The target is a bacteriocin immunity protein: MTKKEEAIKQVNDLLQQLYESLDNTKAKEAVQLTYNQINKPYKPSQKYKEIPEAIDLLKKDFSKLSLSKENRLTRSQEEIMYKLTKLTRQIFQKGFDGIMYANIWFS

The starting antibody Fv, with heavy (HC) and light (LC) chains each numbered sequentially: VH: EVQLVQSGAEVKKPGSSVKVSCKASGYNFLVSAIHWVRQAPGQGLEWIGEIWTVRGETKYNQKFKDRATLTVDKSTSTAYMELSSLRSEDTAVYYCARILNVIFSYALGVWGQGTLVTVSS VL: DIQMTQSPSSVSASVGDRVTITCKASQSIYKNLAWYQQKPGKSPKLLIYKASTLQSGVPSRFSDSGSGTDFTLTISSLQPEDFATYFCQQYKSYPFTFGGGTKVEIK

Predicted complex (target, then binder):
């Protein structure tokens, strides 16, 4: 298994754990959308490229649900989000520059 | 209850176009993909393409790329398949189908009732 | 394109018989396989996905085995409602492709 395939598997395992632990319908849908963005049946290199943006959008969706008081992540779910964020940072450092640096969001 | 309800049967002349609708209900239309599959009389199933409803991203079977157009109307939760330059071999039942709403599967979990398109002179 | 070769093209069987249908992919699809049942005049119905997981409401007499390229659908004890045409389908990569179908008929 290549390093890109390993990263995709790690992300998908964390998304599955997150999805199964969530009770809120909108929160589950946000995870489903994130999975769909990454995992369309394309080549691994294209899937890998989608990961940083997809995870940043998931963070936006969860922040919106928290602000609207519709969903608040548990400590274990926040740990999953931290691991996902750490993986996206590693992907940026391996040369996926420029296009993705603007995905930090506070809007 | 998840449902896909398609438009009615059509009779078309060669060289014309057909547009089949597929109205979705009972789920969040934007969290999924709609696929189009056809079946000629007495024949197997042939994948035409898919559309991911959130952004309208499409993928086509190369066989249909120049003649098929998949679109969605988010406000009515309706997907459309248009097939142009019709030929007699395009006579088939056309199905829309939604992928199964579970992580890690793109199997087609819910199917429309089918739309018979007959192309004859 | 991944070709799906399904055999046999038809089976003549009696109620209570064990029926086995095979599906072979031209290259590895891992577990990205689904089985569909279609009765005359009706839409296909999903039976099995991920090459082993029964869809909700599908009787336990239906099972699948295999991964990679060689897959089988088994009906352990054929019932009157099981007389239909069965299709396999891969969803590993675009374009999605179906087997040619197996018609299970009353003997």
């Amino acid at each position: 298994m290549t390093k890109k395939e390993e990263a995709i598997k790690q992300v998908n395992d964390l998304l599955q754990q997150l999805y199964e632990s969530l009770d809120n319908t909108k929160a589950k849908e946000a995870v489903q959308l994130t999975y769909n963005q990454i995992n369309k049946p394309y080549k691994p290199s294209q899937k890998y490229k989608e990961i940083p943006e997809a995870i940043d959008l998931l963070k936006k969706d969860f922040s919106k649900l928290s602000l609207s008081k519709e969903n608040r992540l548990t400590r274990s779910q926040e740990e999953i989000m931290y691991k996902l964020t750490k993986l996206t940072r590693q992907i940026f450092q391996k040369g996926f520059d420029g296009i993705m640096y603007a995905n930090i969001w506070f809007s | 209850e998840v449902q896909l309800v398609q438009s009615g049967a059509e009779v078309k002349k060669p060289g014309s176009s057909v547009k089949v609708s597929c109205k979705a209900s009972g789920y969040n239309f934007l969290v999924s993909a709609i696929h189009w599959v056809r079946q000629a009389p007495g024949q197997g199933l042939e994948w035409i393409g898919e559309i991911w409803t959130v952004r309208g991203e499409t993928k086509y079977n190369q066989k249909f790329k120049d003649r098929a157009t998949l679109t969605v109307d988010k406000s009515t939760s309706t997907a459309y398949m248009e097939l142009s330059s019709l030929r007699s071999e395009d006579t088939a039942v056309y199905y829309c189908a939604r992928i199964l709403n579970v992580i890690f599967s793109y199997a087609l979990g819910v199917w429309g009732q089918g739309t018979l398109v007959t192309v004859s002179s | 394109d991944i070709q799906m070769t399904q055999s046999p093209s038809s089976v003549s069987a009696s109620v209570g018989d064990r029926v086995t249908i095979t599906c072979k992919a031209s290259q590895s699809i891992y577990k990205n396989l689904a089985w569909y049942q279609q009765k005359p005049g009706k839409s296909p119905k999903l039976l099995i996905y991920k090459a082993s997981t029964l869809q909700s409401g599908v009787p336990s007499r239906f099972s699948d085995s295999g991964s990679g390229t060689d897959f089988t659908l088994t009906i352990s004890s054929l019932q009157p409602e099981d007389f239909a045409t069965y299709f396999c389908q891969q969803y590993k990569s675009y374009p999605f492709t179906f087997g040619g179908g197996t018609k299970v008929e009353i003997k």

All structures and binding effects described here are computed, not measured.

Does HC N28R/F104I make the binder–target association less stable?

Prediction: Yes, much less stable. HC N28 originally hydrogen-bonds to target E29, while HC F104 lies against target N12, Q16 and Y35. Arginine might seem a good partner for a glutamate, but this candidate cannot be placed reliably on the target, so neither replacement can be singled out. The starting design remains the running best.

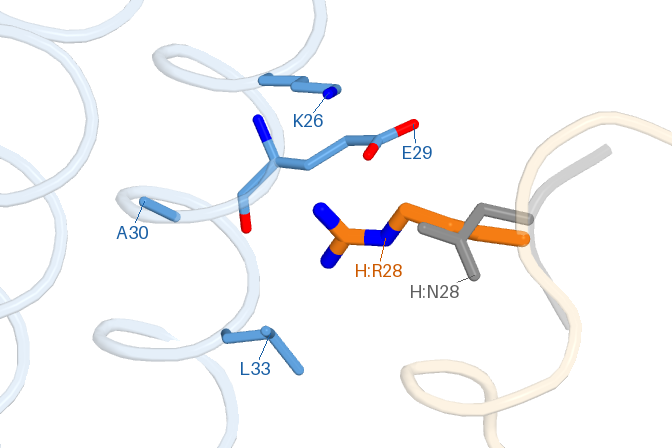
HC N28R overlaid on the earlier pose near target E29 and L33, with the old side chain gray, the new one orange and target residues blue. These views use one predicted model apiece and draw its polar contacts as dashes; the text counts only contacts that most of the models share.

If HC L30Y/I103N were made, would you call the result a stronger or weaker binder?

Prediction: Weaker. HC Y30 rests on target L33, which the leucine only grazes, and hydrogen-bonds to target D61. HC N103 trades isoleucine's packing against target Y19 and Y35 for backbone hydrogen bonds with target Y19 and Q32. The pose shifts, and HC V31 loses target E29 and N36. A small polar side chain may cover the tyrosines poorly. Neither replacement is kept.

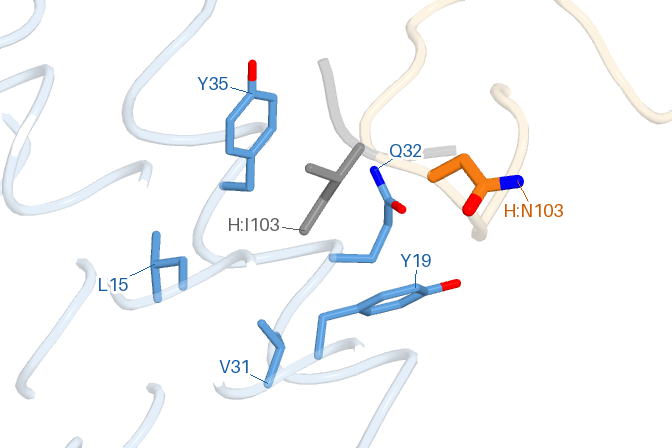
HC I103N beside target Y19, Q32 and Y35.

Would the HC V31R/K59V candidate bind the target more weakly than the running best, or more strongly?

Prediction: More weakly, most likely. In the running best, HC V31 sits against target E29 and L33, and HC K59 against target Y42. Arginine may crowd the first site, or valine fall short of the second, but the new pose is too uncertain to tell. Both are dropped.

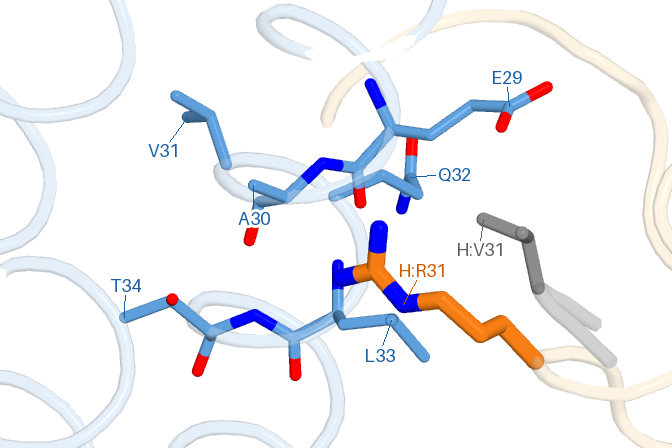
HC V31R superimposed on the earlier pose near target E29, Q32 and L33.

What is your verdict on HC Y106K/LC F96W: tighter, looser or the same binding?

Prediction: Far looser. Both original rings touch target P41, and HC Y106 also hydrogen-bonds to the backbone of target N39. Aromatic rings pair well with proline, so removing one and enlarging the other could spoil the fit, though no dependable pose shows this. The running best stands.

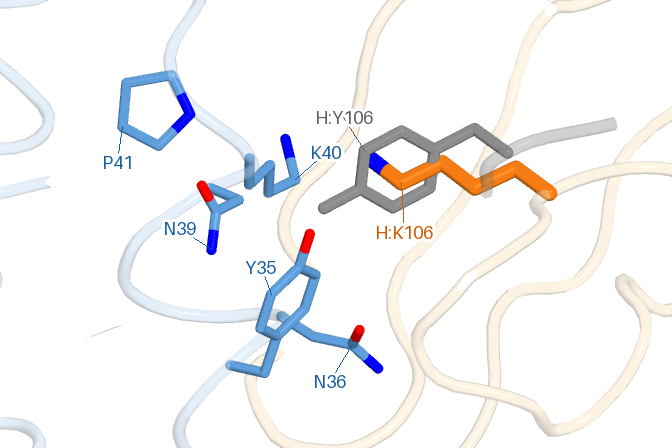
HC Y106K beside target N39, K40 and P41.

Quick question: does HC N28H/K59W make the binder bind the target better?

Prediction: No, it binds much worse. Rings replace the side chains that meet target E29 and Y42. The candidate's placement is uncertain, leaving the loss unexplained, and the starting design carries on.

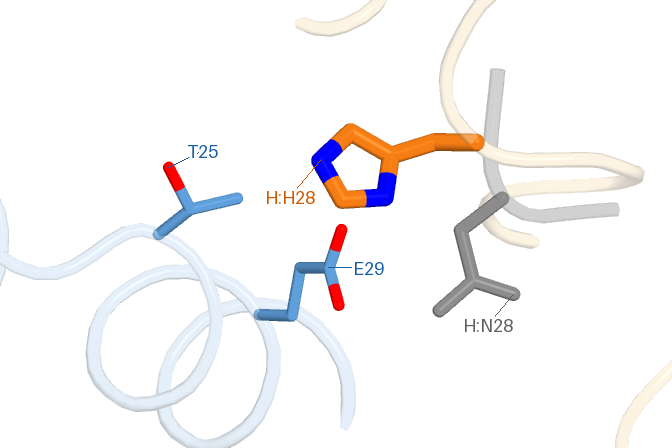
HC N28H overlaid on the earlier pose near target T25 and E29.

Does HC S32Y/I103L impair binding to the target?

Prediction: No, it improves binding. HC S32 has no lasting contact, whereas the larger tyrosine reaches target Q32. HC L103 keeps target Y19 and Y35 and adds Q16 and Q32, although HC F104 loses its backbone hydrogen bond to target Y35. Broader packing on the target's helices probably accounts for the gain, to which either replacement may contribute. This becomes the running best.

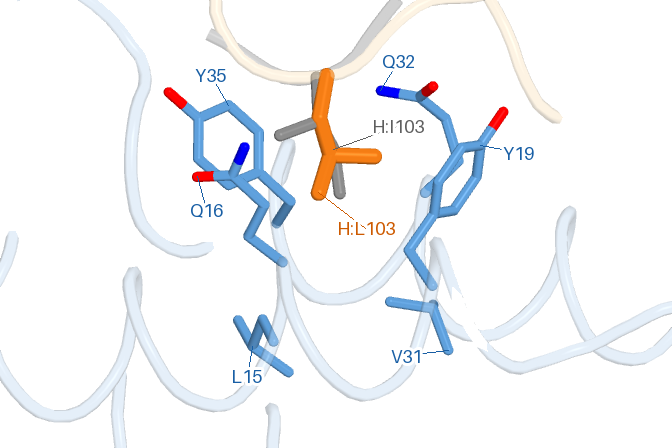
HC I103L among target Q16, Y19, Q32 and Y35.

Does HC N101E/L103W make the association less stable?

Prediction: No, it becomes more stable. In the third HC binding loop, W103 retains leucine's partners, adds target L15 and V31, and hydrogen-bonds to target Q32. HC F104 regains its backbone bond to target Y35, while some packing on target Q16, L33 and N39 is lost elsewhere. HC N101 only brushes the target and E101 has no steady contact, so tryptophan, with its broad ring and hydrogen-bond donor, is the likelier cause, though it is not tested alone. Both join the running best.

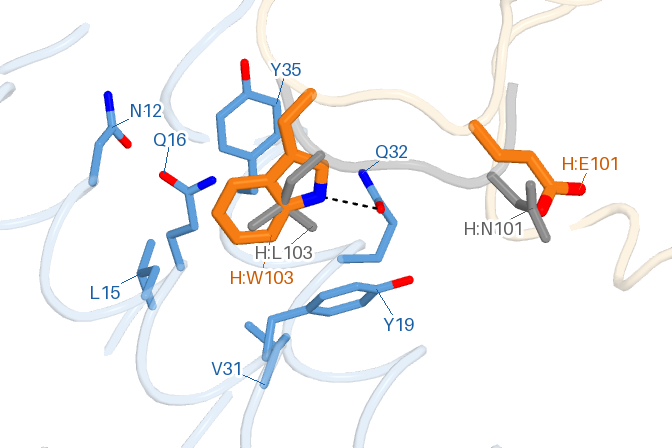
HC N101E/L103W with target L15, Q16, Y19, V31, Q32 and Y35.

If HC V102K/LC Y30G were made, would you call the result a stronger or weaker binder?

Prediction: Neither; comparable to before. Neither position holds a contact with the target before or after, which probably explains why such different side chains are tolerated. The running best is unchanged.

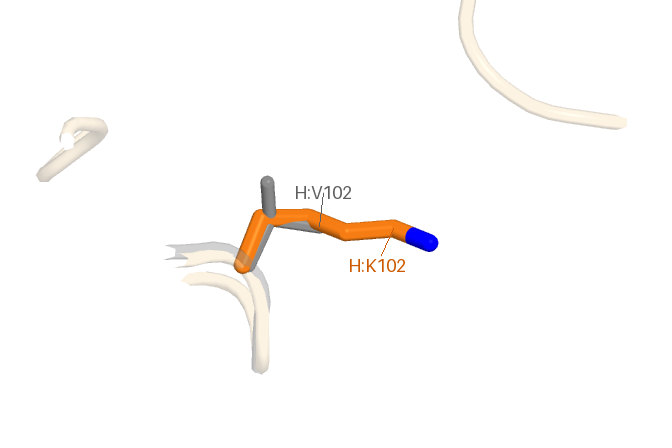
HC V102K, with no target residue near enough to show.

Would the HC E57I/W103L candidate bind more weakly than the running best, or more strongly?

Prediction: Far more weakly, most likely. HC E57 forms a salt bridge with target K40 that uncharged isoleucine cannot make. HC L103 gives up target L15, V31 and the hydrogen bond to Q32. Both losses plausibly matter, and the candidate is set aside.

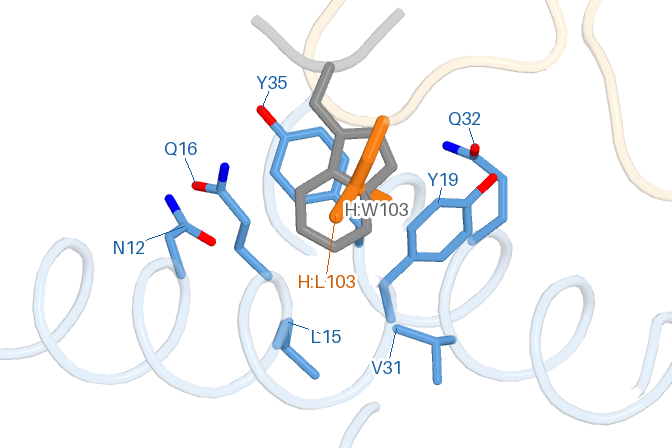
HC W103L near target L15, Y19, V31 and Q32.

What is your verdict on HC R55K/W103L: tighter, looser or the same binding?

Prediction: Much looser. HC position 55 only skims the target with either side chain. HC L103 reaches target V31 this time, but still lacks target L15 and the Q32 hydrogen bond. HC F104 also loses its backbone bond to target Y35. Suspicion falls mainly on removing the tryptophan, and neither replacement is kept.

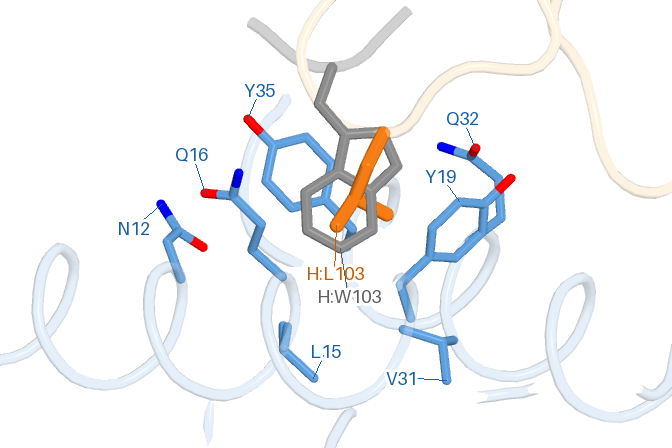
HC W103L beside target L15, V31, Q32 and Y35.

Quick question: does HC W52F/V102K make the binder bind better?

Prediction: No, it binds worse. HC W52 spans target N36 and K40, whereas the smaller phenylalanine reaches only K40. HC E57 also stops packing against that lysine. Since HC K102 makes no steady contact and is tolerated in an earlier candidate, the smaller ring is the probable cause. The running best holds.

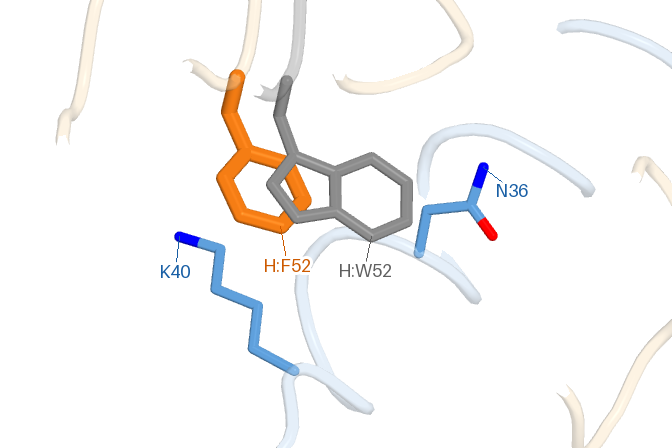
HC W52F beside target N36 and K40.

Does HC W52F/E57I impair binding to the target?

Prediction: Yes, binding is greatly impaired. HC F52 again misses target N36, and now the salt bridge to target K40 goes too. New contacts from HC Y106 to target N39 and K40 do not compensate. The steeper fall than with HC W52F/V102K suggests that the glutamate matters. Both replacements are discarded.

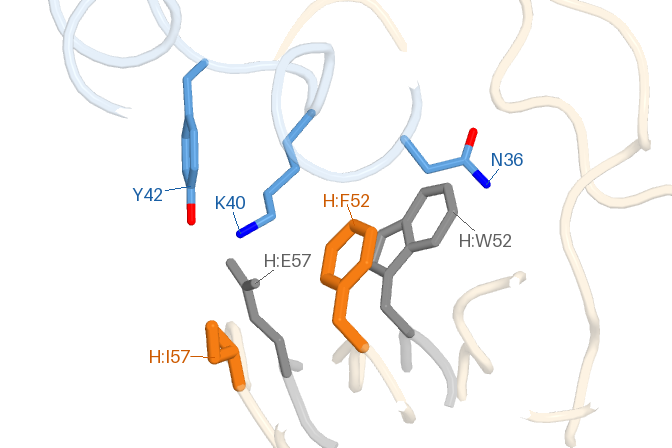
HC W52F/E57I with target N36, K40 and Y42.

Does HC W52F/R55K make the association less stable?

Prediction: Yes, it becomes less stable. Where HC R55 only grazes target Q37 and L57, lysine forms a salt bridge with target E53. HC F52 once more loses target N36, however, and the new charge pair apparently cannot offset the missing packing. The running best stays.

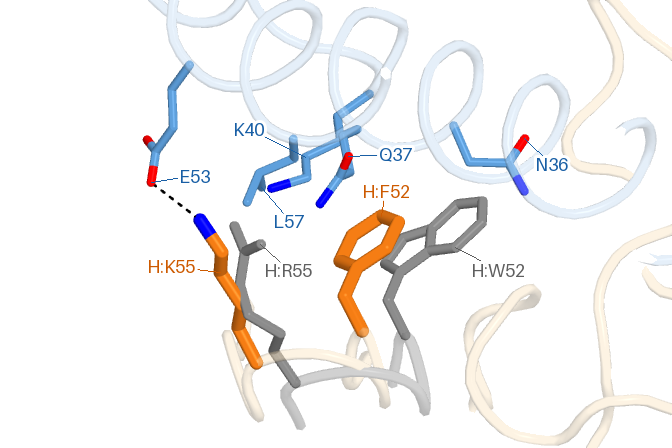
HC W52F/R55K near target N36, Q37, K40 and E53.

If HC V54Y/W103L were made, would you call the result a stronger or weaker binder?

Prediction: Much weaker. HC Y54 meets target L33 as valine does, gaining no partner for its bulk. HC L103 loses target L15, V31 and the Q32 hydrogen bond, and packing on target K40 and Y42 thins. This again points to the tryptophan, without clearing the tyrosine. Neither replacement is carried forward.

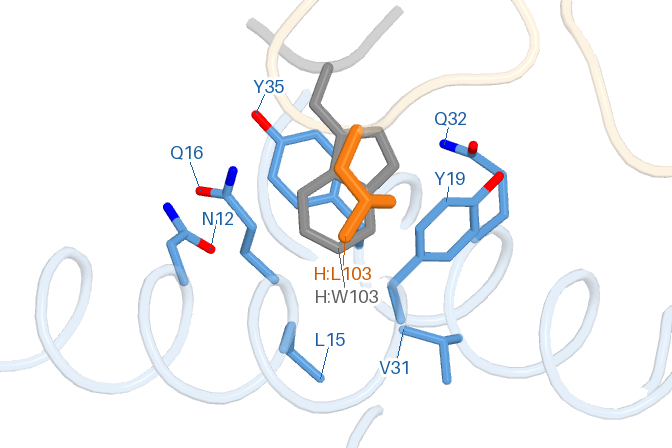
HC W103L among target L15, Q16, V31 and Q32.

Would the HC L30E/LC Y94F candidate bind more weakly than the running best, or more strongly?

Prediction: Far more weakly, most likely. HC position 30 still just brushes target L33, and LC F94 keeps target P41 and Y42 despite lacking tyrosine's hydroxyl. HC E57 loses packing on target K40, but the contacts do not explain so large a drop. The running best is retained.

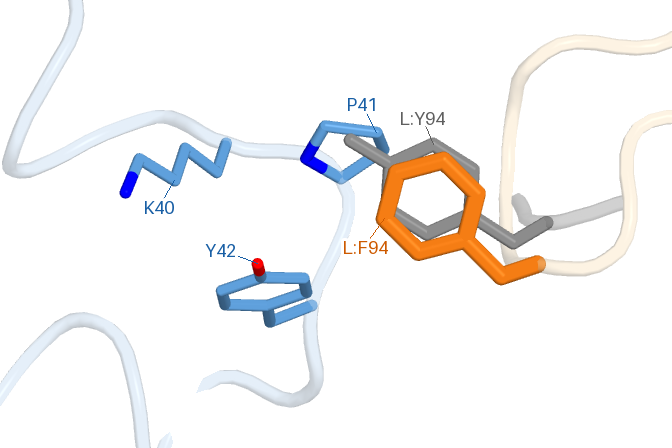
LC Y94F beside target K40, P41 and Y42.

What is your verdict on HC W103L/Y106E: tighter, looser or the same binding?

Prediction: Far looser. The candidate shrinks the side chain lying across the target's helices and puts a charge in place of a ring on target P41. Both patches may suffer, but no trustworthy pose is available to check. It is not adopted.

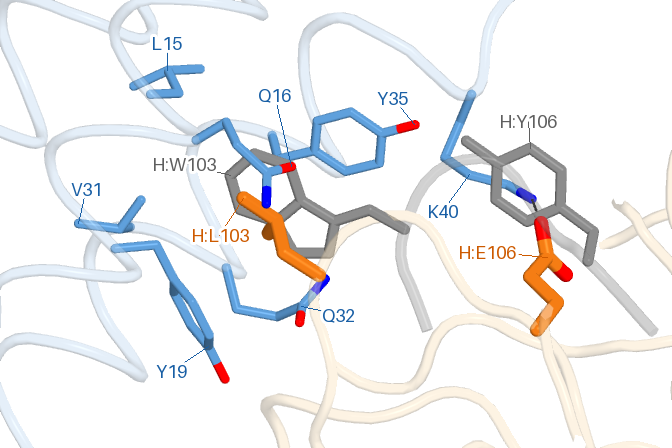
HC W103L/Y106E with target Y19, Q32, Y35 and K40.

The best design overall carries HC S32Y/N101E/I103W and is predicted to bind far better than the start, with moderate confidence in its modelled interface: VH: EVQLVQSGAEVKKPGSSVKVSCKASGYNFLVYAIHWVRQAPGQGLEWIGEIWTVRGETKYNQKFKDRATLTVDKSTSTAYMELSSLRSEDTAVYYCARILEVWFSYALGVWGQGTLVTVSS VL: DIQMTQSPSSVSASVGDRVTITCKASQSIYKNLAWYQQKPGKSPKLLIYKASTLQSGVPSRFSDSGSGTDFTLTISSLQPEDFATYFCQQYKSYPFTFGGGTKVEIK

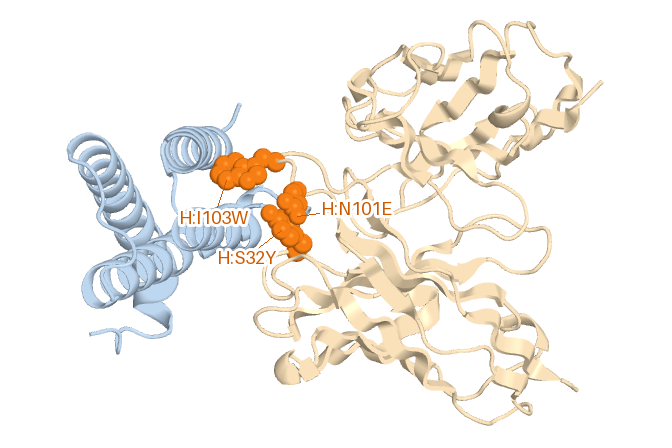
The final complex, with the target pale blue, the binder pale orange and side chains that differ from the start as orange spheres.

Against this target, the predictions favor aromatic side chains on two patches. On the helices, they prefer tryptophan at HC 103, covering target L15, Q16, Y19, V31 and Y35 and hydrogen-bonding to Q32. It is accompanied by HC F104 on target N12 and Y35, and HC Y32 on target Q32. Around the target's K40–Y42 loop, they favor the large ring of HC W52 across target N36 and K40, an acid at HC 57 for target K40, and the rings of HC Y106, LC Y94 and LC F96 around target P41.

The best model also keeps polar HC N28 on target E29, compact valines at HC 31 and 54, and HC K59 on target Y42. Since all replacements come in pairs, each position's preference is an inference. The predictions argue against smaller side chains at HC 52 or 103, removing the charge at HC 57, and adding one at HC 106. HC 102 and LC 30 appear tolerant, with no predicted gain from the replacements tried.